# Side-chain swaps in a nanobody against hydrogen peroxide-inducible genes activator

The target is the hydrogen peroxide-inducible genes activator of Pseudomonadota, possibly a single domain of it.

Target sequence: MTTLNLGNLATFRLVVQRGSFSAAADALGISQPAVSLQVRQLEQFLQTRLLERTGRGIKATAAGMALLAHSGRSIGR

Starting nanobody, numbered sequentially along the chain: QVQLVESGGGLVQAGDSLRLSCAASGRTSSIDIMGWFRQALGKEREFVAVILWRSGRTYYTDSVKGRFTISRDNAKNTVYLQMNSLKPEDTAVYYCARLLLVSSSGDDNEIIYIYWGQGTQVTVSS

Here is the predicted structure of the unmutated complex.
């Protein structure tokens, strides 16, 4: 049981929404390395990559999309 | 407390099929995401497939798309992984996983709980 992730899912969501770590960092008022660290900690906790780089930037992996679909639905669907 | 009970692993030949089952005991209102990870000898655990419990949406890692199908039985709190066209590369211990996401009222942060099963061995001989 002892596994508990207090990572910031909202940070991950914002990186996907803004399409970059720097844009998410600006919106959060923290450094880009801090955003990157928060996403990496979440990935390590979940033992899967949540982001992948494409030729056009950053997008969510299949696991990342599953996590976002659940979180986005918390707004009342 | 939630416990995950896996079954259905075994030794098969390439091209065969297997069906894994994972039953979650505990309160059903606590299931958000359930699915499967796997870990081959000497490698890190990797994502295989998940199902979002309320919507039924499914997500798969690329290497299993078209061959594996995840499904659920709400009445039994059970998730299944149908594994078709098995390859030696699918050999691994398969772990059931359950995620519970809990929102703090007034805060935007979510607490993520993850529960792991004990694992079931799948071995695919060439």
């Amino acid at each position: 049981m002892t596994t508990l992730n207090l990572g910031n899912l909202a940070t991950f969501r914002l990186v996907v929404q803004r399409g970059s770590f720097s844009a998410a960092a600006d919106a959060l008022g923290i450094s880009q390395p801090a955003v990157s660290l928060q996403v990496r900690q979440l990935e390590q906790f979940l033992q899967t990559r949540l982001l992948e780089r494409t030729g056009r930037g950053i997008k969510a992996t299949a696991a990342g999309m599953a996590l976002l679909a659940h979180s986005g639905r918390s707004i009342g669907r | 407390q939630v416990q995950l009970v896996e079954s259905g692993g075994g030794l098969v030949q390439a091209g065969d099929s297997l069906r894994l089952s994972c039953a979650a005991s505990g309160r059903t209102s606590s299931i958000d995401i359930m699915g499967w990870f796997r870990q081959a000898l000497g490698k890190e655990r990797e994502f295989v497939a998940v199902i979002l419990w309320r919507s039924g949406r499914t997500y798969y890692t690329d290497s299993v798309k078209g061959r594996f199908t995840i499904s659920r039985d709400n009445a039994k709190n059970t998730v299944y992984l149908q594994m078709n066209s098995l390859k030696p590369e699918d050999t691994a211990v398969y772990y059931c996983a359950r995620l519970l996401l809990v929102s703090s009222s007034g805060d935007d942060n979510e607490i993520i709980y993850i529960y792991w099963g004990q694992g079931t061995q799948v071995t695919v001989s060439s």

All structures and effects on binding are computed estimates, and none has been tested experimentally.

Round 1. Leu52Tyr/Arg57Pro alters CDR2 of the binder, where Leu52 rests on target Ala66, Ala69 and His70 and Arg57 only grazes Ala69. If these swaps are applied, predicted binding drops sharply, and the starting sequence remains the working design. The variant cannot be placed reliably on the target, so its contacts are unknown. Tyrosine may be too bulky for the leucine's site, or proline may distort the loop.

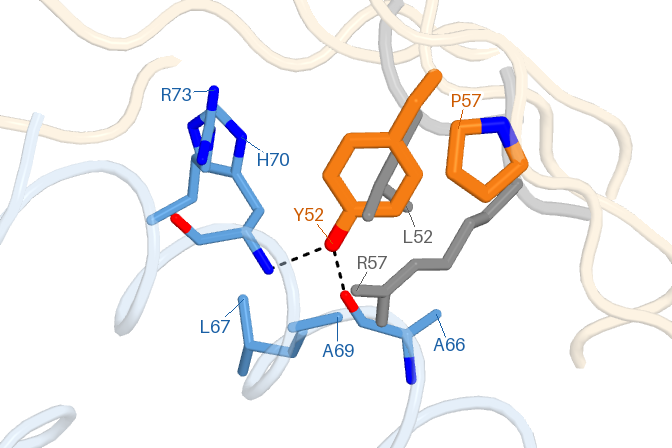
Leu52Tyr/Arg57Pro near target Ala66, Ala69 and His70, with old side chains in gray, new ones in orange and target residues in blue. Each close-up shows one of several predicted models, with close polar atoms joined by dashes; the description keeps to bonds found in a majority of the models.

Round 2. Tyr59Arg/Leu101Ile replaces a CDR2 ring that lies against target Met65 and Ala66 and a CDR3 leucine that meets target His70. The computed result is a large loss relative to the working design, which is kept. No dependable binding mode emerges. Arginine brings charge to a nonpolar patch and isoleucine moves a branch next to the backbone, and either could be responsible.

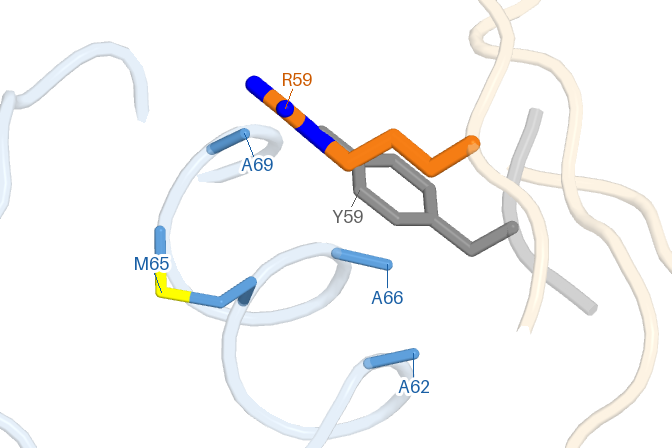
Tyr59Arg beside target Ala62, Met65, Ala66 and Ala69.

Round 3. Asp32Glu/Tyr59Trp/Ile111Val touches all three binding loops. Binder Asp32 contacts target His70, Tyr59 covers Met65 and Ala66, and Ile111 brushes Leu4 and Asn5. The combination seems to hurt predicted binding badly and is dropped. The position of the variant on the target is uncertain. Each swap preserves chemical class while changing size, which suggests a tight steric fit somewhere, perhaps around the larger tryptophan ring.

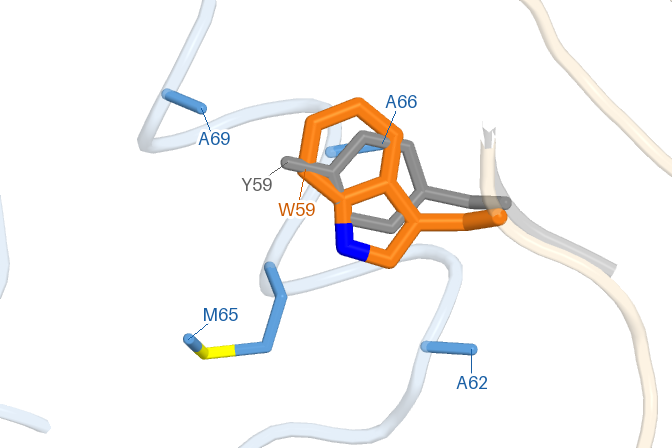
Tyr59Trp with target Ala62, Met65, Ala66 and Ala69.

Round 4. In Ile33Asp/Leu101Ile/Tyr113Thr, the outgoing Ile33 and Leu101 both lean on target His70, and Tyr113 leans on target Leu4. The swaps render the binder far less potent in the prediction and are not retained. With no trustworthy complex to inspect, the cause is open. One candidate is the aspartate, since a carboxylate is costly to bury where a hydrocarbon side chain sat.

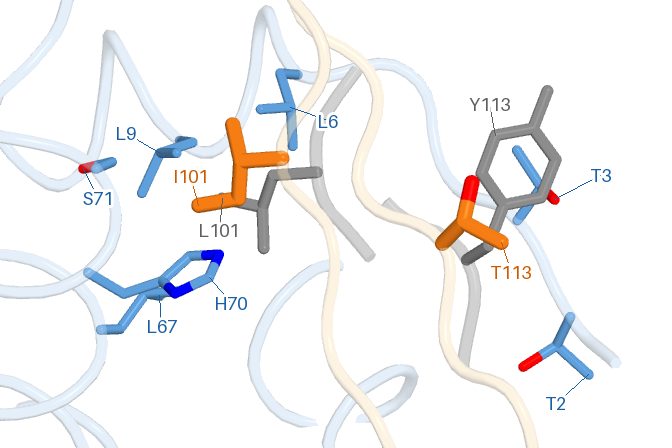
Leu101Ile and Tyr113Thr among target Thr2, Thr3, Leu6, Leu67 and His70.

Round 5. Ile33Lys/Leu52Met changes binder residues that share target His70, with Leu52 also reaching Ala66 and Ala69. With these swaps, binding is expected to fall steeply, so the working design stands. The modeled variant finds no convincing orientation. Both new side chains are long and flexible and lysine is also charged, so they may hold this helical surface less well than compact, branched ones.

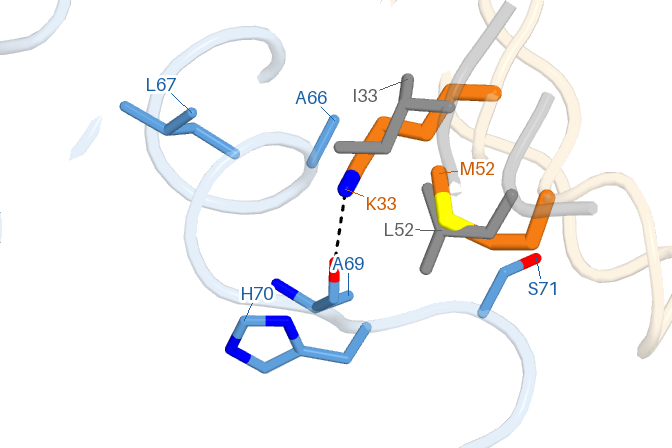
Leu52Met and Ile33Lys near target Ala66, Leu67, Ala69 and His70.

Round 6. Val50Thr/Arg54Asp/Leu101Pro removes a valine in marginal contact with target Ala66, an arginine close to the like charge of target Arg73, and the leucine on target His70. Predicted binding is far below that of the working design, and the variant is discarded. Its docking is unresolved. Aspartate should in principle relieve the repulsion, but any benefit may be outweighed by a proline that constrains CDR3 or by the added polarity of threonine.

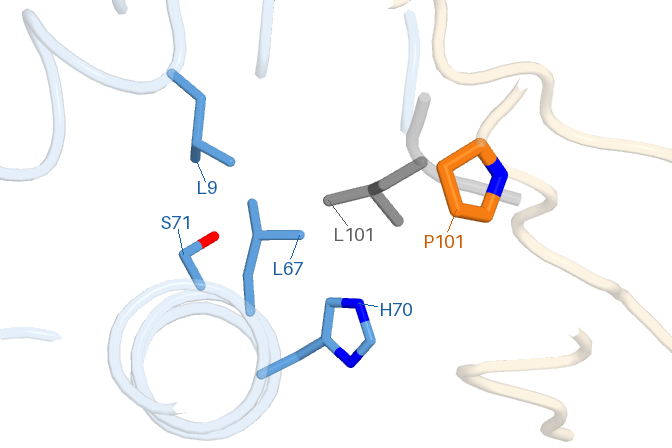
Leu101Pro, overlaid on the earlier design's pose, with target Leu9, Leu67, His70 and Ser71.

Round 7. Ile33His/Arg57Asp/Tyr113Met exchanges the binder side chains that meet target His70, Ala69 (faintly) and Leu4, respectively. This set appears very damaging to computed binding and is left behind. Again no reliable complex forms in the model. Histidine follows aspartate and lysine as a polar replacement for Ile33 in a losing variant, which hints at a nonpolar preference, although each came with other swaps.

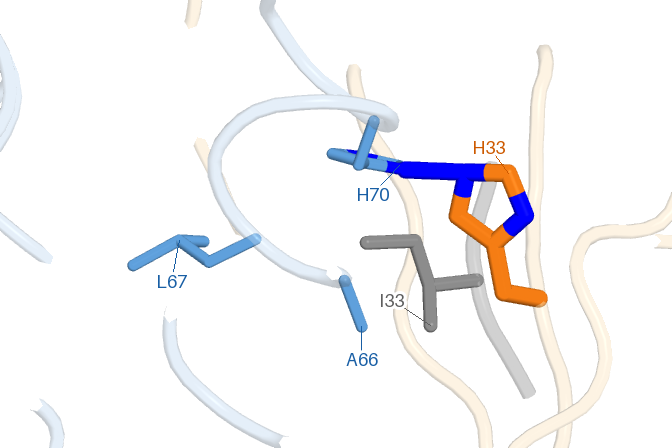
Ile33His next to target Ala66, Leu67 and His70.

Round 8. Leu99Phe/Asn109His is confined to CDR3, where Leu99 lightly touches target Leu46 and Leu67 and Asn109 has no lasting contact with the target. The pair leaves the binder much weaker by prediction, and the working design is unchanged. The variant has no well-defined placement. Phenylalanine may crowd the space by the target leucines, though an effect of histidine on loop shape cannot be excluded.

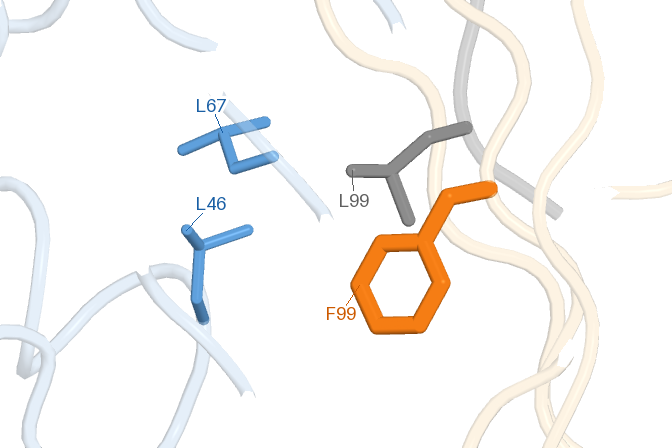
Leu99Phe facing target Leu46 and Leu67.

Round 9. Ile33Leu/Ile112Leu trades each isoleucine for its isomer. Binder Ile33 sits on target His70, while Ile112 contacts target Phe45 and forms a backbone hydrogen bond with Asn5. If both swaps are made, predicted binding stays about flat, and they are not adopted. Leu33 reaches target Ala66 as well as His70. Leu112 keeps Phe45, adds Leu6 and moves its backbone bond to Leu4. Nearby, binder Ile111 settles on target Thr3 and Ile114 pairs with the backbone of Thr2. Preserved size and hydrophobicity probably account for the tolerance, but the extra contacts bring no clear gain.

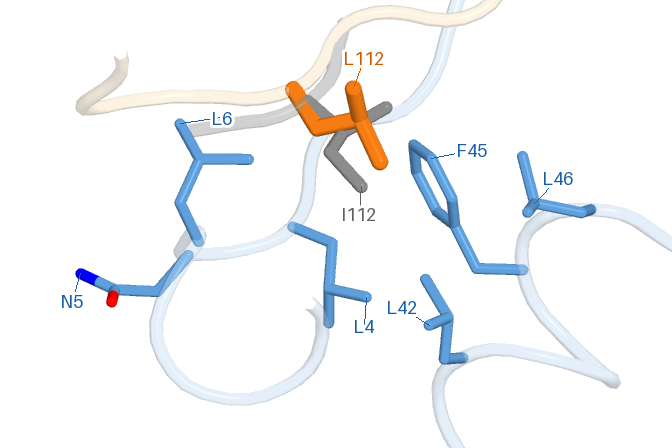
Ile112Leu among target Leu4, Asn5, Leu6 and Phe45.

Round 10. Arg57Ser/Tyr59Ile/Ile111Glu replaces the ring on target Met65 and Ala66, along with binder residues that skim Ala69 (Arg57) and Leu4 and Asn5 (Ile111). The computed outcome is a heavy loss against the working design, which stays in place. No credible pose is obtained. Isoleucine lacks the flat face of tyrosine, and glutamate puts a charge near the target's N-terminal segment, so there is more than one plausible cause.

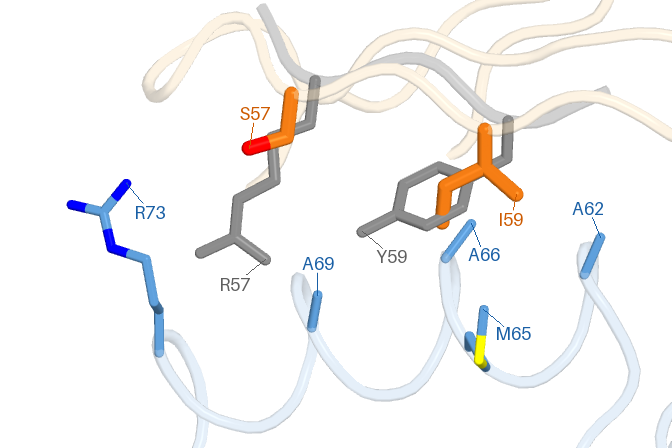
Tyr59Ile and Arg57Ser with target Met65, Ala66, Ala69 and Arg73.

Round 11. Tyr59Phe/Tyr113Ser strips the hydroxyl from the ring on target Met65 and Ala66 and removes the ring on target Leu4. The pair seems to help predicted binding and becomes the working design. The binder shifts, with Phe59 extending to target Ala69 and Ser113 only brushing Thr2, Thr3 and Phe45. Binder Leu99 now meets target Phe45, Ile111 meets Thr3, and Glu110 makes a backbone hydrogen bond with Leu6, while Asp32 and Leu101 leave His70. Phenylalanine may suit the nonpolar helix face, and the small serine may let CDR3 lie closer to the target's N-terminus. Neither swap is tested alone, so the credit cannot be divided.

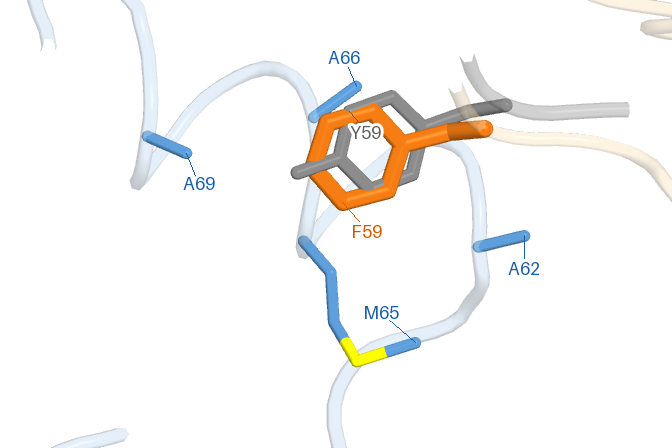
Tyr59Phe against target Ala62, Met65, Ala66 and Ala69.

Round 12. Asp32Trp/Ile33Leu alters CDR1, where Asp32 now has no stable partner on the target and Ile33 still rests on His70. The swaps make the binder less potent in the model and are rejected. Trp32 spreads over target Leu9, Leu67, His70 and Ser71, but Leu33 retains only a faint contact with Leu67. In CDR3, Leu99 loses target Phe45 and Ile112 loses its packing against Leu4. Because Ile33Leu was tolerated in round 9, albeit in another background, the bulky tryptophan is the likelier cause, possibly gaining its contacts at the expense of CDR3.

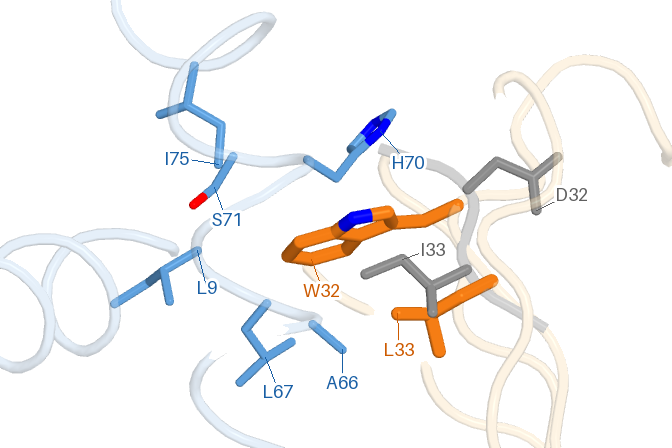
Asp32Trp/Ile33Leu near target Leu9, Leu67, His70 and Ser71.

Round 13. Leu52Asp/Leu101Ile changes the leucine spanning target Ala66, Ala69 and His70 and another that now just grazes target Leu6. When these are applied, expected binding goes down sharply, and the round 11 design is kept. The pose moves. Asp52 hydrogen-bonds to His70 but gives up the alanines, and binder Ile101 and Asp32 also gather on His70. Meanwhile, Leu99, Ile112 and Ile114 lose packing with target Phe45, Leu4 and Leu46, respectively. The new polar bond apparently cannot repay the lost hydrophobic contact, though Leu101Ile, present in earlier losses too, may contribute.

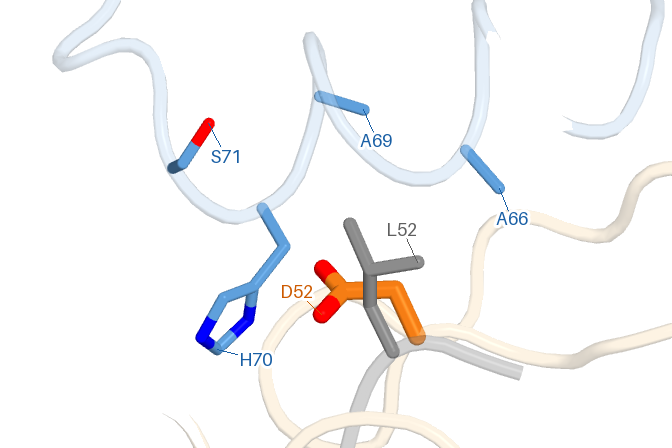
Leu52Asp with target Ala66, Ala69, His70 and Ser71.

Round 14. Phe59Met/Asn109Tyr/Glu110Ile involves the ring on target Met65, Ala66 and Ala69, an asparagine at the edge of target Asn5, and a glutamate that contacts target Leu6 and bonds to its backbone. Modeled binding shows a large deficit relative to the working design, and the swaps are set aside. The complex is too uncertain to yield contacts. Methionine may be a poor substitute for a rigid ring, or the new hydrophobic residues may reshape CDR3.

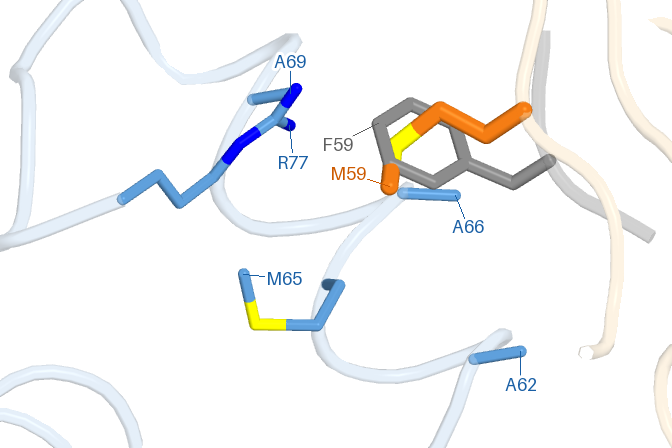
Phe59Met beside target Ala62, Met65, Ala66 and Ala69.

Round 15. Leu101Met/Ile111Leu replaces CDR3 residues that touch target Leu6 weakly and Thr3 more fully, respectively. The pair appears to hurt predicted binding and is not carried forward. Met101 contacts target His70, while Leu111 leaves Thr3 and merely skims Leu4, Asn5 and Leu6. As in round 13, the binder loses the packing of Leu99 on Phe45, Ile112 on Leu4 and Ile114 on Leu46. Either swap may pull the loop away from these hydrophobic target residues.

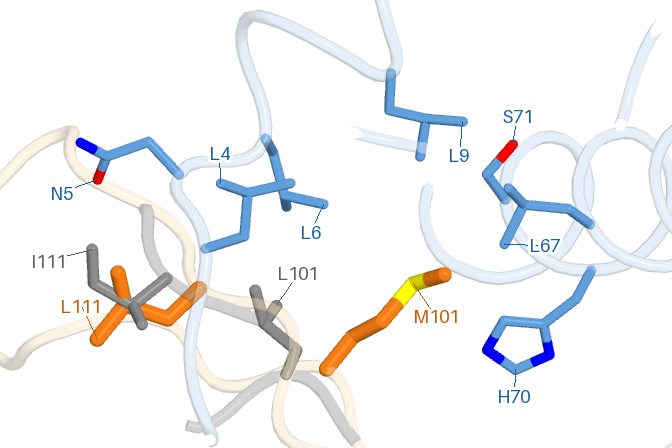
Leu101Met/Ile111Leu among target Leu4, Asn5, Leu6 and His70.

Round 16. Ile111Val/Ile112Leu/Ile114Leu adjusts a stretch of CDR3. Ile111 lies on target Thr3, Ile112 on Leu4 and Phe45, and Ile114 on Phe45 and Leu46, with the latter two making backbone hydrogen bonds to Leu4 and Thr2, respectively. The swaps render the binder more potent by prediction and enter the working design. Val111 and Leu114 keep their predecessors' contacts. Leu112 keeps Phe45 and its backbone bond, and its side chain trades Leu4 for Leu6. The backbone bond from binder Glu110 to target Leu6 disappears. A closer hydrophobic fit is plausible, but contacts this similar do not explain the gain, and no swap is isolated.

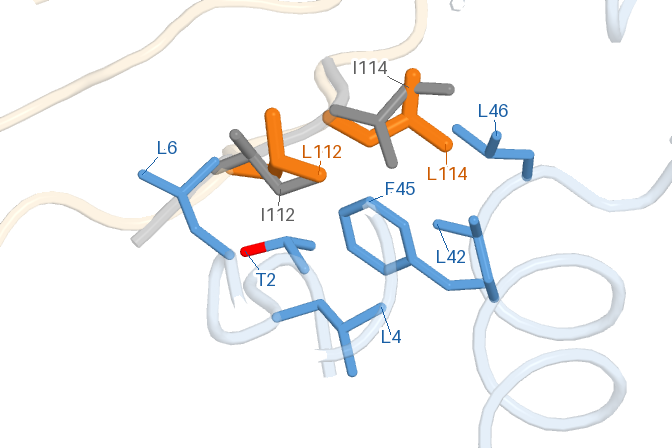
Ile112Leu and Ile114Leu with target Thr2, Leu4, Leu6, Phe45 and Leu46.

The best design overall is that of round 16, carrying Tyr59Phe/Ile111Val/Ile112Leu/Tyr113Ser/Ile114Leu. It is predicted to bind far better than the starting nanobody, and its modeled interface is moderately confident.

Final sequence: QVQLVESGGGLVQAGDSLRLSCAASGRTSSIDIMGWFRQALGKEREFVAVILWRSGRTFYTDSVKGRFTISRDNAKNTVYLQMNSLKPEDTAVYYCARLLLVSSSGDDNEVLSLYWGQGTQVTVSS

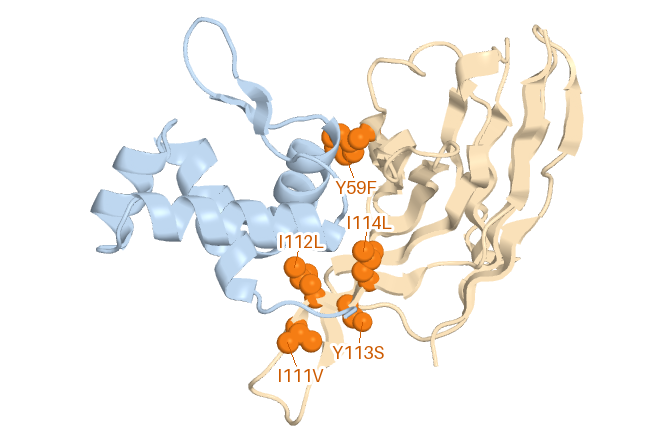
The whole final complex, with the target in pale blue, the binder in pale orange and side chains that differ from the start as orange spheres.

The predictions favor a largely nonpolar binder surface. Along the target helix from Ala62 to His70, they favor phenylalanine at binder position 59, leucine at 52 and an aliphatic residue at 33, supported by framework Phe47. Binder Ile31 also contacts target His70, which hydrogen-bonds with the backbone at Ser30 and Asp32. On target Leu6, Phe45 and Leu46, the preferred arrangement is a cluster of leucines at binder positions 99, 101, 112 and 114. Positions 112 and 114 also pair with the target backbone at Leu4 and Thr2, accompanied by Val111 on Thr3 and a small serine at 113. Framework Phe37 and Trp116 cover the target loop at Gln47 and Thr48.

The predictions disfavor variants with charge at binder positions 33, 52, 59 or 111, added bulk at 32, 52, 59 or 99, a nonaromatic residue at 59, proline at 57 or 101, or other replacements of Leu101. These cautions come from combined swaps and are therefore tentative. New contacts around target His70 repeatedly accompany weaker computed binding when CDR3 also loses hold of Phe45 and its neighbors, so the predictions favor preserving that hydrophobic cluster first.